Student: How does a binder grip a surface where acidic side chains, which are costly to bury, lie among greasy and aromatic ones? That is the problem at this site on a DUF4314 domain-containing protein from Ruminococcus flavefaciens.

The target sequence is: MQFPNERQLQALRERYPVGTRIRLIRMADDIAPVPPGTTGTVAIIDDAGNIHMKWDNGRSLALIEGADEFEVISGG

The starting nanobody is: EVQLQASGGGLVQAGGSLRLSCAASRSIAGFLAMGWYRQAPGKQRELVASILGDGRTRYPDSVKGRFAISRDNAENTVYLQMNSLKPEDTAVYYCNTLVDYTTEFWGQGTQVTVSS

A model of the two together, with the target as the first chain:
């Protein structure tokens, strides 16, 4: 999986600032996925572009834009 | 407090291989992410490998196919396997960990020098 460049990383952080509410549609992790439909809050986006989540069910599994499917919940 | 000890650097000819180790002072099983960065003189520090708690890994194009990050939770250690080394890989290599959403720890650097 390729890292975002500096501009893409800044755009990612602007698109999903800390506190953004997210609903998971599909996660590619086969071993212990977060269930589809789970909601959570963006906690931090790291230098590799991983979107670290505080999921409402207590999980912390990160999202990767372009690999995992998710949607922003407006008014969150 | 987490202390990280990076080791395994050295002098190697172009085309050669090195394996870096980053030993943590406590369990790494719950850390959000771990990574390897490098910094050459006069250049900005750059991330060269990342591994998530679920095992997913990411690399920049400059090292893709040549570098592999892995971890051994039983030994509390993260590794960077570096193959097909080039002179431009010459740098001080640092490991780091994202323990939680706000807490990062960094190891001391280990020098990698690739001769032409």
């Amino acid at each position: 999986m390729q890292f975002p460049n500096e501009r893409q990383l800044q755009a990612l952080r602007e698109r999903y600032p800390v506190g953004t509410r997210i609903r998971l549609i599909r996660m590619a992790d086969d071993i212990a996925p977060v269930p589809p439909g789970t909601t959570g809050t963006v906690a931090i986006i790291d230098d590799a572009g991983n979107i670290h989540m505080k999921w409402d069910n207590g999980r912390s599994l990160a999202l990767i834009e372009g690999a995992d499917e998710f949607e922003v919940i407006s008014g969150g | 407090e987490v202390q990280l000890q990076a080791s395994g650097g050295g002098l190697v000819q172009a085309g050669g291989s090195l394996r870096l180790s980053c030993a943590a002072s406590r369990s790494i099983a719950g850390f959000l992410a771990m990574g390897w960065y490098r910094q050459a003189p006069g250049k900005q520090r750059e991330l060269v490998a990342s591994i998530l708690g679920d095992g997913r890994t990411r690399y920049p194009d400059s090292v893709k196919g040549r570098f592999a990050i892995s971890r051994d939770n039983a030994e509390n250690t993260v590794y960077l396997q570096m193959n097909s080394l080039k002179p431009e890989d010459t740098a001080v290599y640092y490991c780091n960990t994202l323990v939680d959403y706000t807490t990062e720890f960094w190891g001391q650097g280990t020098q990698v020098t690739v001769s032409s």

Tutor: It needs to cover the nonpolar patches while leaving the charges with water or a polar partner. The structures and the changes in binding discussed here are all predictions, not measurements. Numbering is sequential along each chain, not an antibody scheme. Each candidate is made from, and compared with, the best design so far, called the template.

Student: What does the substitution A33G in CDR1 do?

Tutor: It is expected to hurt. The binder's Ala33 only grazes target Asp46 and His52, and the candidate has no reliable pose. Glycine may make the loop too flexible.

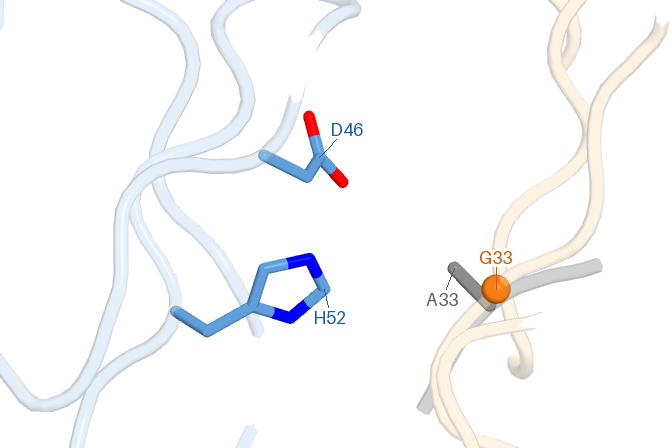
A33G near target Asp46 and His52, with the old side chain gray, the new orange and target residues blue. Here and below, any dashes link polar atoms that lie close in one sampled model; only those that persist from model to model count as bonds in the text.

Student: And L32I, next door?

Tutor: It ranks worse. The binder's Leu32 rests against target His52, whereas the isoleucine version cannot be placed with confidence. The two are equally large, so branching nearer the backbone may be the difficulty.

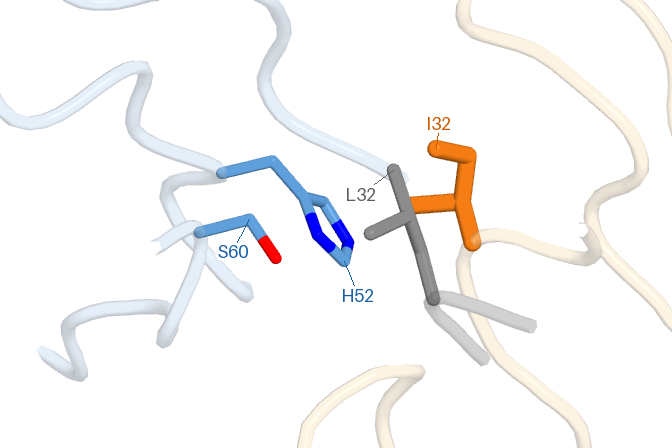
L32I with target His52 and Ser60.

Student: What about L32F, R56K and Y59F together?

Tutor: They are predicted to impair binding greatly. In the template's CDR2, Arg56 forms a salt bridge with target Asp68, lies against Ile64 and hydrogen-bonds to the Ala62 backbone, while the binder's Tyr59 pairs backbones with target Met1. Lysine keeps the charge but offers fewer hydrogen-bond donors. With no dependable pose, though, no single substitution can be blamed.

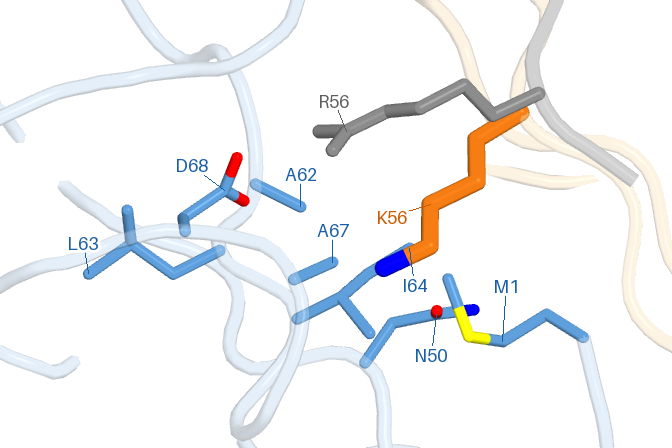
R56K, overlaid on the template's pose, with target Ala62, Ile64 and Asp68.

Student: How does S50N with R56I fare?

Tutor: It is less likely to bind, by the model, and its placement is uncertain. The binder's Ser50, in CDR2, sits against target Phe3, where asparagine adds polar bulk. Isoleucine cannot replace the salt bridge to target Asp68. Either could matter.

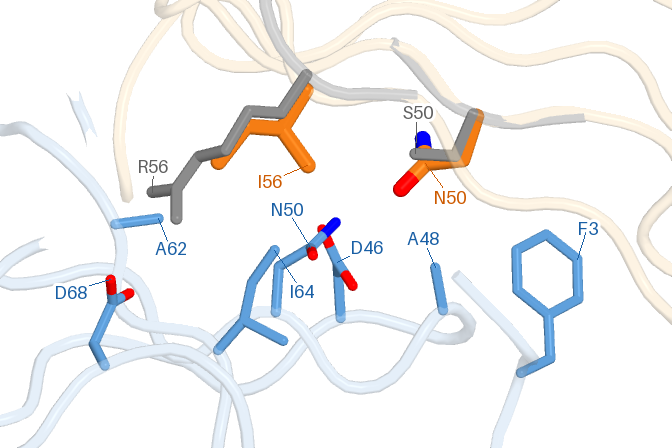
R56I and S50N, overlaid on the template's pose, with target Phe3, Ile64 and Asp68.

Student: Suppose A33G is combined with L52Y and L98I?

Tutor: That ranks worse, with no trustworthy pose. The binder's Leu52 in CDR2 normally meets target Asn50 and Ala62, and its Leu98 in CDR3 meets target His52. Since A33G is unfavorable alone, this says little about the other two.

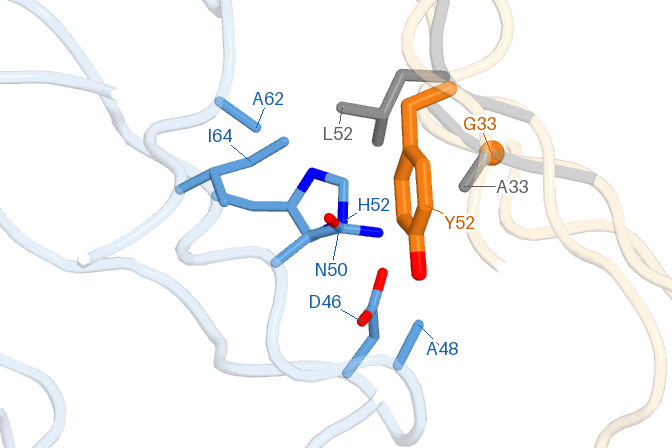
L52Y and A33G, overlaid on the template's pose, with target Asp46, Asn50, His52 and Ala62.

Student: What happens with D54N and Y59E in CDR2?

Tutor: The pair is predicted to improve binding greatly and becomes the template. The binder's Asp54 lies close to target Asp29, like charge against like. Neutral Asn54 keeps the contact with target Leu61 and hydrogen-bonds to Asp30. The binder's Glu59 merely brushes target Phe3, and the backbone pairing with Met1 goes, as do the binder's Ser50 packing and Arg56 backbone bond. Relief of repulsion is a plausible explanation, but neither substitution is tested alone.

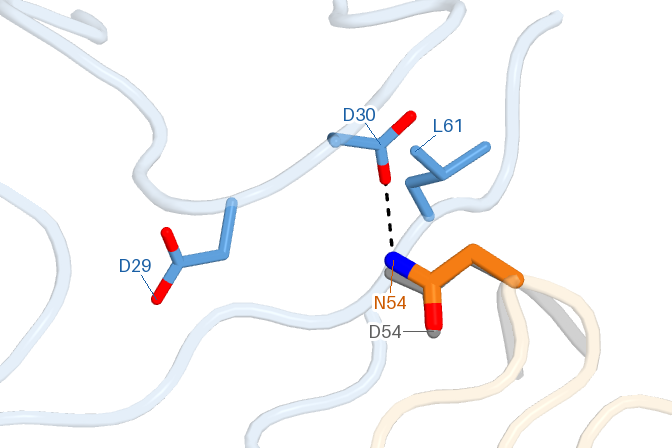
D54N with target Asp29, Asp30 and Leu61.

Student: And Y101F in CDR3?

Tutor: It ranks about the same, so the template stays. The binder's Tyr101 lies on target Ala43, His52, Met53 and Lys54, with a hydrogen bond to the Met53 backbone. Phenylalanine loses that bond, keeps the packing and reaches target Ser60. The hydroxyl seems dispensable.

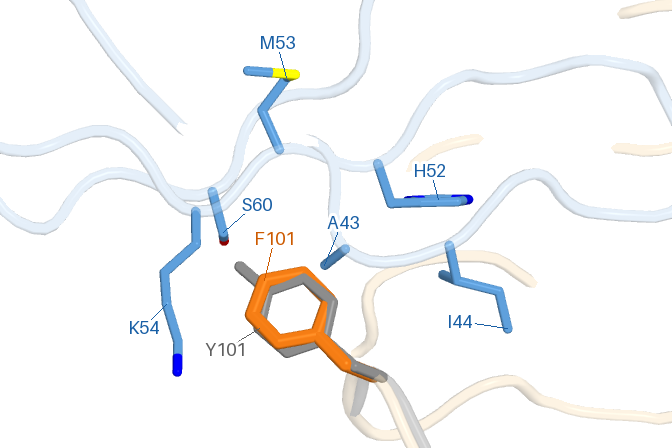
Y101F with target Ala43, His52, Met53, Lys54 and Ser60.

Student: What does L52H do?

Tutor: It is expected to hurt badly, and no convincing pose emerges. The binder's Leu52 fits against target Asn50 and Ala62, and a flat, polar imidazole is probably a poor stand-in for that aliphatic shape.

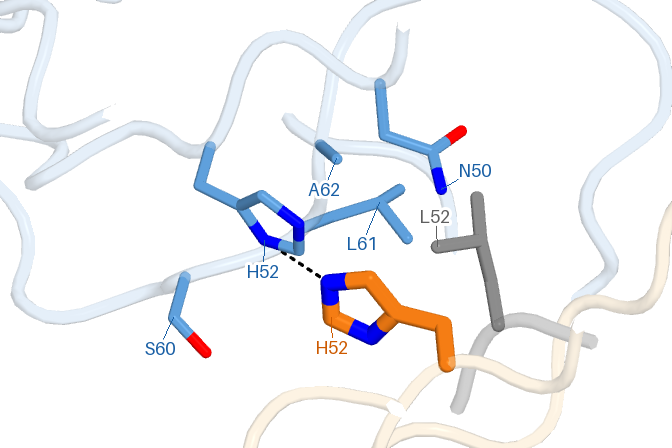
L52H with target Asn50, Leu61 and Ala62.

Student: How about L32W with R56N?

Tutor: This candidate ranks far worse and has no settled pose. Tryptophan is much bulkier than the leucine touching target His52. Asparagine is uncharged and probably too short to replace arginine at target Asp68 and Ile64. Their effects cannot be separated.

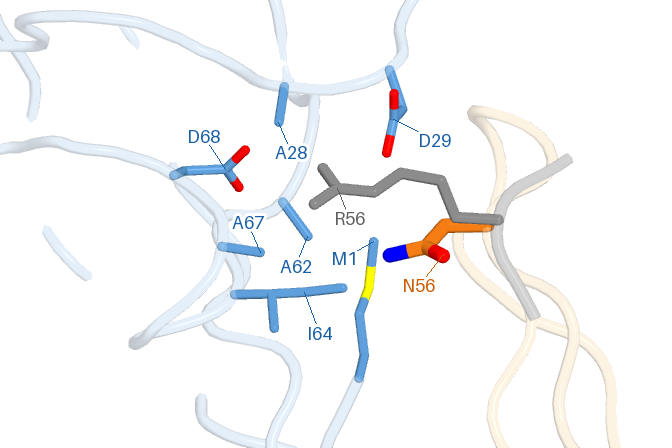
R56N, overlaid on the template's pose, with target Ile64 and Asp68.

Student: And R56N paired with S50L?

Tutor: It is much less likely to bind, by the model, with the pose again unresolved. The binder's Ser50 now only skims target Ala48 and Asn50, but leucine may need more room than exists. The missing salt bridge is a shared suspect with the previous candidate.

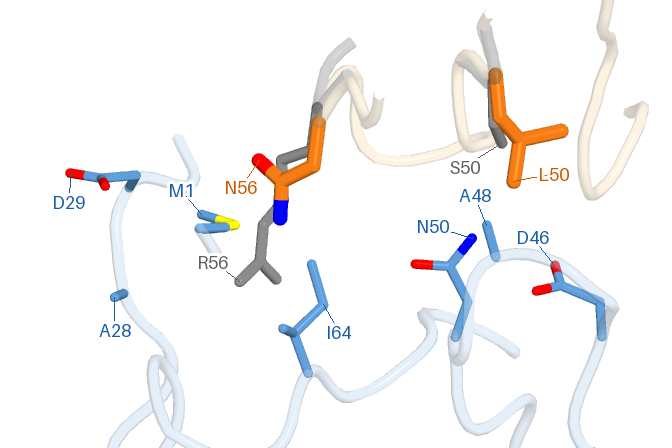
R56N and S50L, overlaid on the template's pose, with target Ala48, Asn50 and Ile64.

Student: What comes of N54D, E59Y and E104S?

Tutor: They are predicted to impair binding. The first two restore starting residues: the binder's Tyr59 pairs backbones with target Met1 and Phe3, and its Ser50 and Arg56 recover their old contacts. But the binder's Asp54 now faces the negative charge of target Asp30, which may outweigh those gains. Position 104, in CDR3, makes no lasting target contact either way.

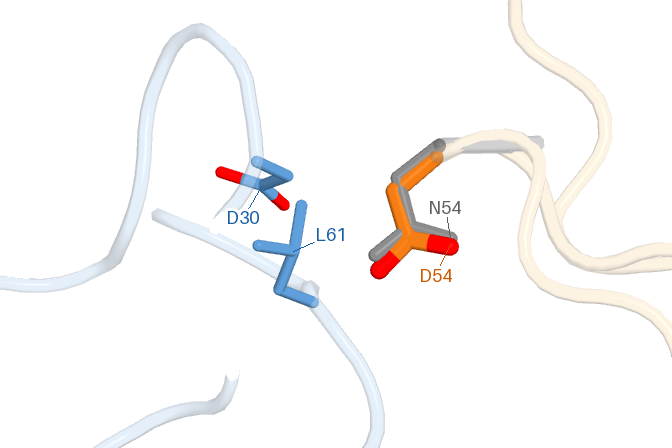
N54D with target Asp30 and Leu61.

Student: And S50V, Y101F and E104S together?

Tutor: They are expected to help, and all three enter the template. The binder's Val50 packs against target Phe3, its Phe101 covers the patch around target Ala43 and His52, and its Ser104 stays clear. In the framework, Asp61 gains packing and hydrogen bonds with target Met1, while Tyr37 and Leu47 let go of target Asp47. The binder's Arg58 also loses its bond to the target Gln2 backbone. Valine against an aromatic ring is an appealing explanation, since Y101F alone is neutral, but it is not isolated.

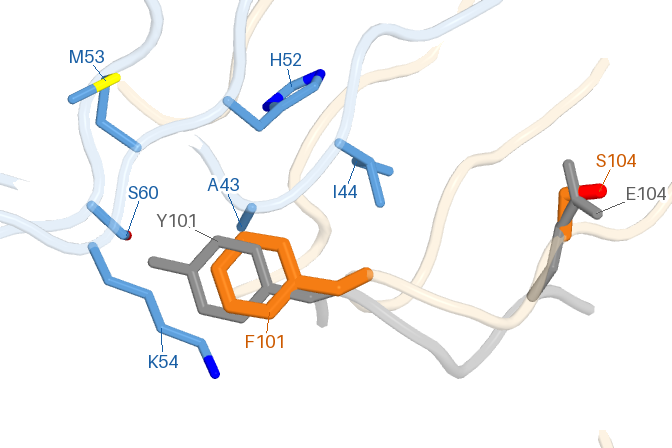
Y101F and E104S, with target Ala43, Ile44, His52 and Lys54.

Student: What about L32I, A33L and V50S?

Tutor: That ranks far worse. The binder's Ile32 still touches target His52, but Leu33 presses a greasy group against target Asp46, possibly displacing water. Ser50 barely reaches target Phe3, and the binder's Asp61 releases Met1. All three substitutions may contribute.

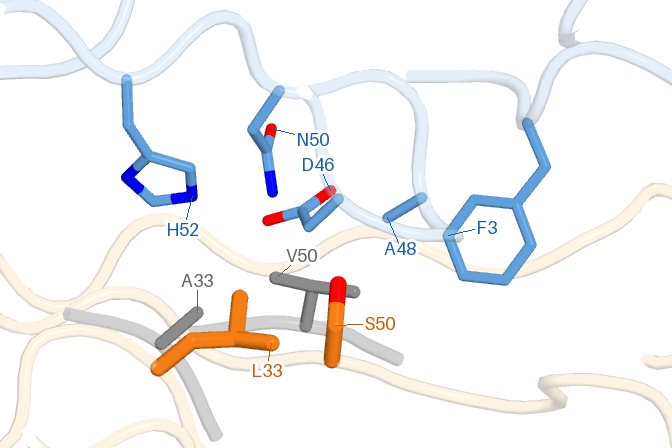
V50S and A33L with target Phe3, Asp46 and His52.

Student: What does V99P in CDR3 do?

Tutor: It is predicted to improve binding and joins the template. Neither valine nor proline steadily touches the target, so contacts do not explain this. Proline might stiffen the loop carrying the binder's Leu98 and Phe101.

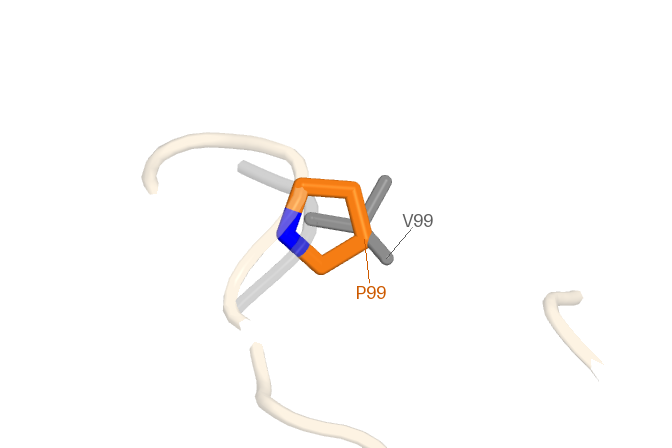
V99P, with no target residue near enough to draw.

Student: And L32F with F101L?

Tutor: The pair is expected to hurt. The binder's Phe32 contacts target Ser60 instead of His52. Its Leu101 keeps target Ala43, His52 and Lys54 but trades Met53 for Ile44. Poorer coverage of the histidine or loss of the ring at 101 could be responsible.

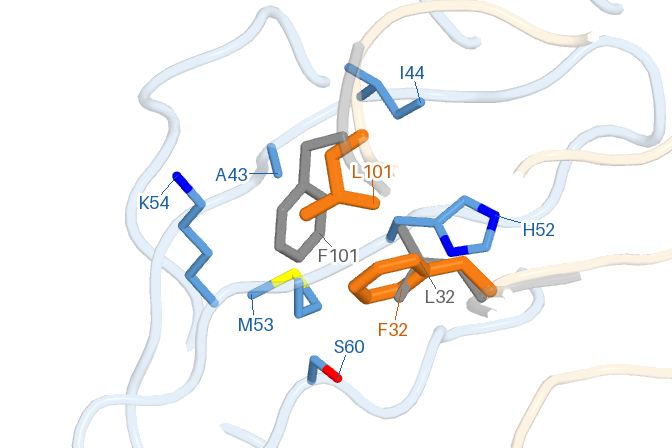
F101L and L32F with target Ile44, His52, Met53 and Ser60.

Student: How do V50S, R58F and F101Y fare?

Tutor: They rank far worse. The binder's Arg58, in CDR2, packs on target Phe3 and Ile64 while hydrogen-bonding to Asn50 and the Ala48 backbone. Phenylalanine keeps only the packing. The binder's Ser50 loosens on target Phe3, and its Asp61 leaves Met1. Its Tyr101 regains the bond to target Met53, and its Tyr37 and Leu98 pick up contacts, apparently without compensating.

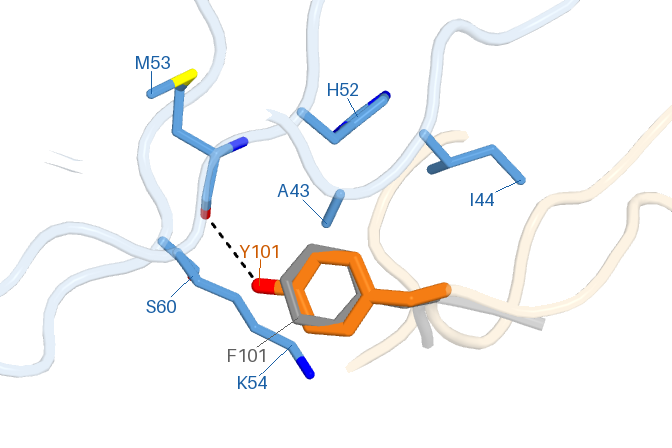
F101Y with target Ala43, His52, Met53 and Lys54.

Student: What about V50T, R58I and E59I?

Tutor: The candidate is far less likely to bind, by the model. The binder's Ile58 likewise keeps arginine's packing without its hydrogen bonds. Thr50 loses target Phe3, Ile59 only brushes it, and the binder's Leu52 slips off target Asn50. New backbone bonds to target Ala48 and Ile31 do not appear to make up for this. Both candidates lacking Arg58 also lack Val50, so blame remains shared.

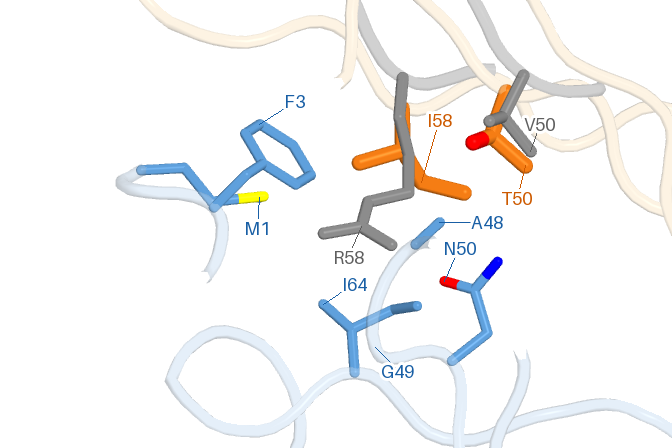
R58I and V50T with target Phe3, Ala48, Asn50 and Ile64.

Student: Which design comes out best overall?

Tutor: The one carrying S50V, D54N, Y59E, V99P, Y101F and E104S. It ranks far better than the start, with a confidently predicted interface.

Its sequence is: EVQLQASGGGLVQAGGSLRLSCAASRSIAGFLAMGWYRQAPGKQRELVAVILGNGRTREPDSVKGRFAISRDNAENTVYLQMNSLKPEDTAVYYCNTLPDFTTSFWGQGTQVTVSS

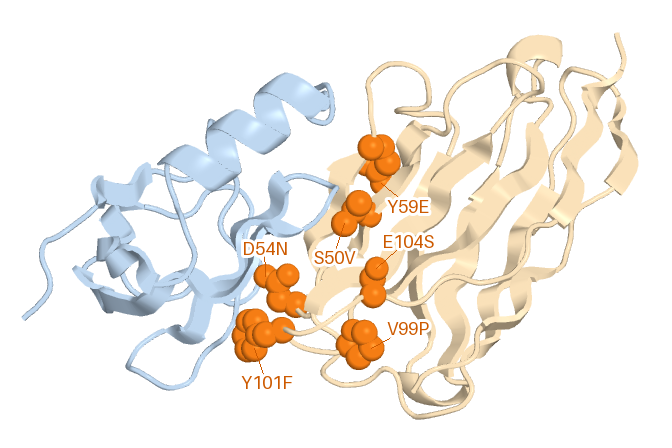
The final complex, with the target pale blue, the binder pale orange and side chains that differ from the start as orange spheres.

Student: So what does this target want from a binder?

Tutor: The predictions favor well-fitted nonpolar side chains on its greasy patches. The binder's Leu32 and Leu98 meet target His52, with an aromatic ring at 101 covering the neighboring strands. Its Leu47, Val50 and Pro60 gather around target Phe3, and its Leu52 fits against target Asn50 and Ala62. Proline at 99 is favored without touching the target.

The polar groups appear to want matched partners: neutral Asn54 of the binder beside target Asp29 and Asp30, its Arg56 at target Asp68, its Arg58 at target Asn50 and the Ala48 backbone, and its Asp61 holding target Met1.

The predictions disfavor glycine at binder position 33, isoleucine at 32 and histidine at 52, each tested alone. With less certainty, since the evidence comes from combined substitutions, they also argue against a negative charge at 54, bulky rings at 32, polar residues or leucine at 50, and replacing the arginine at 56 or 58.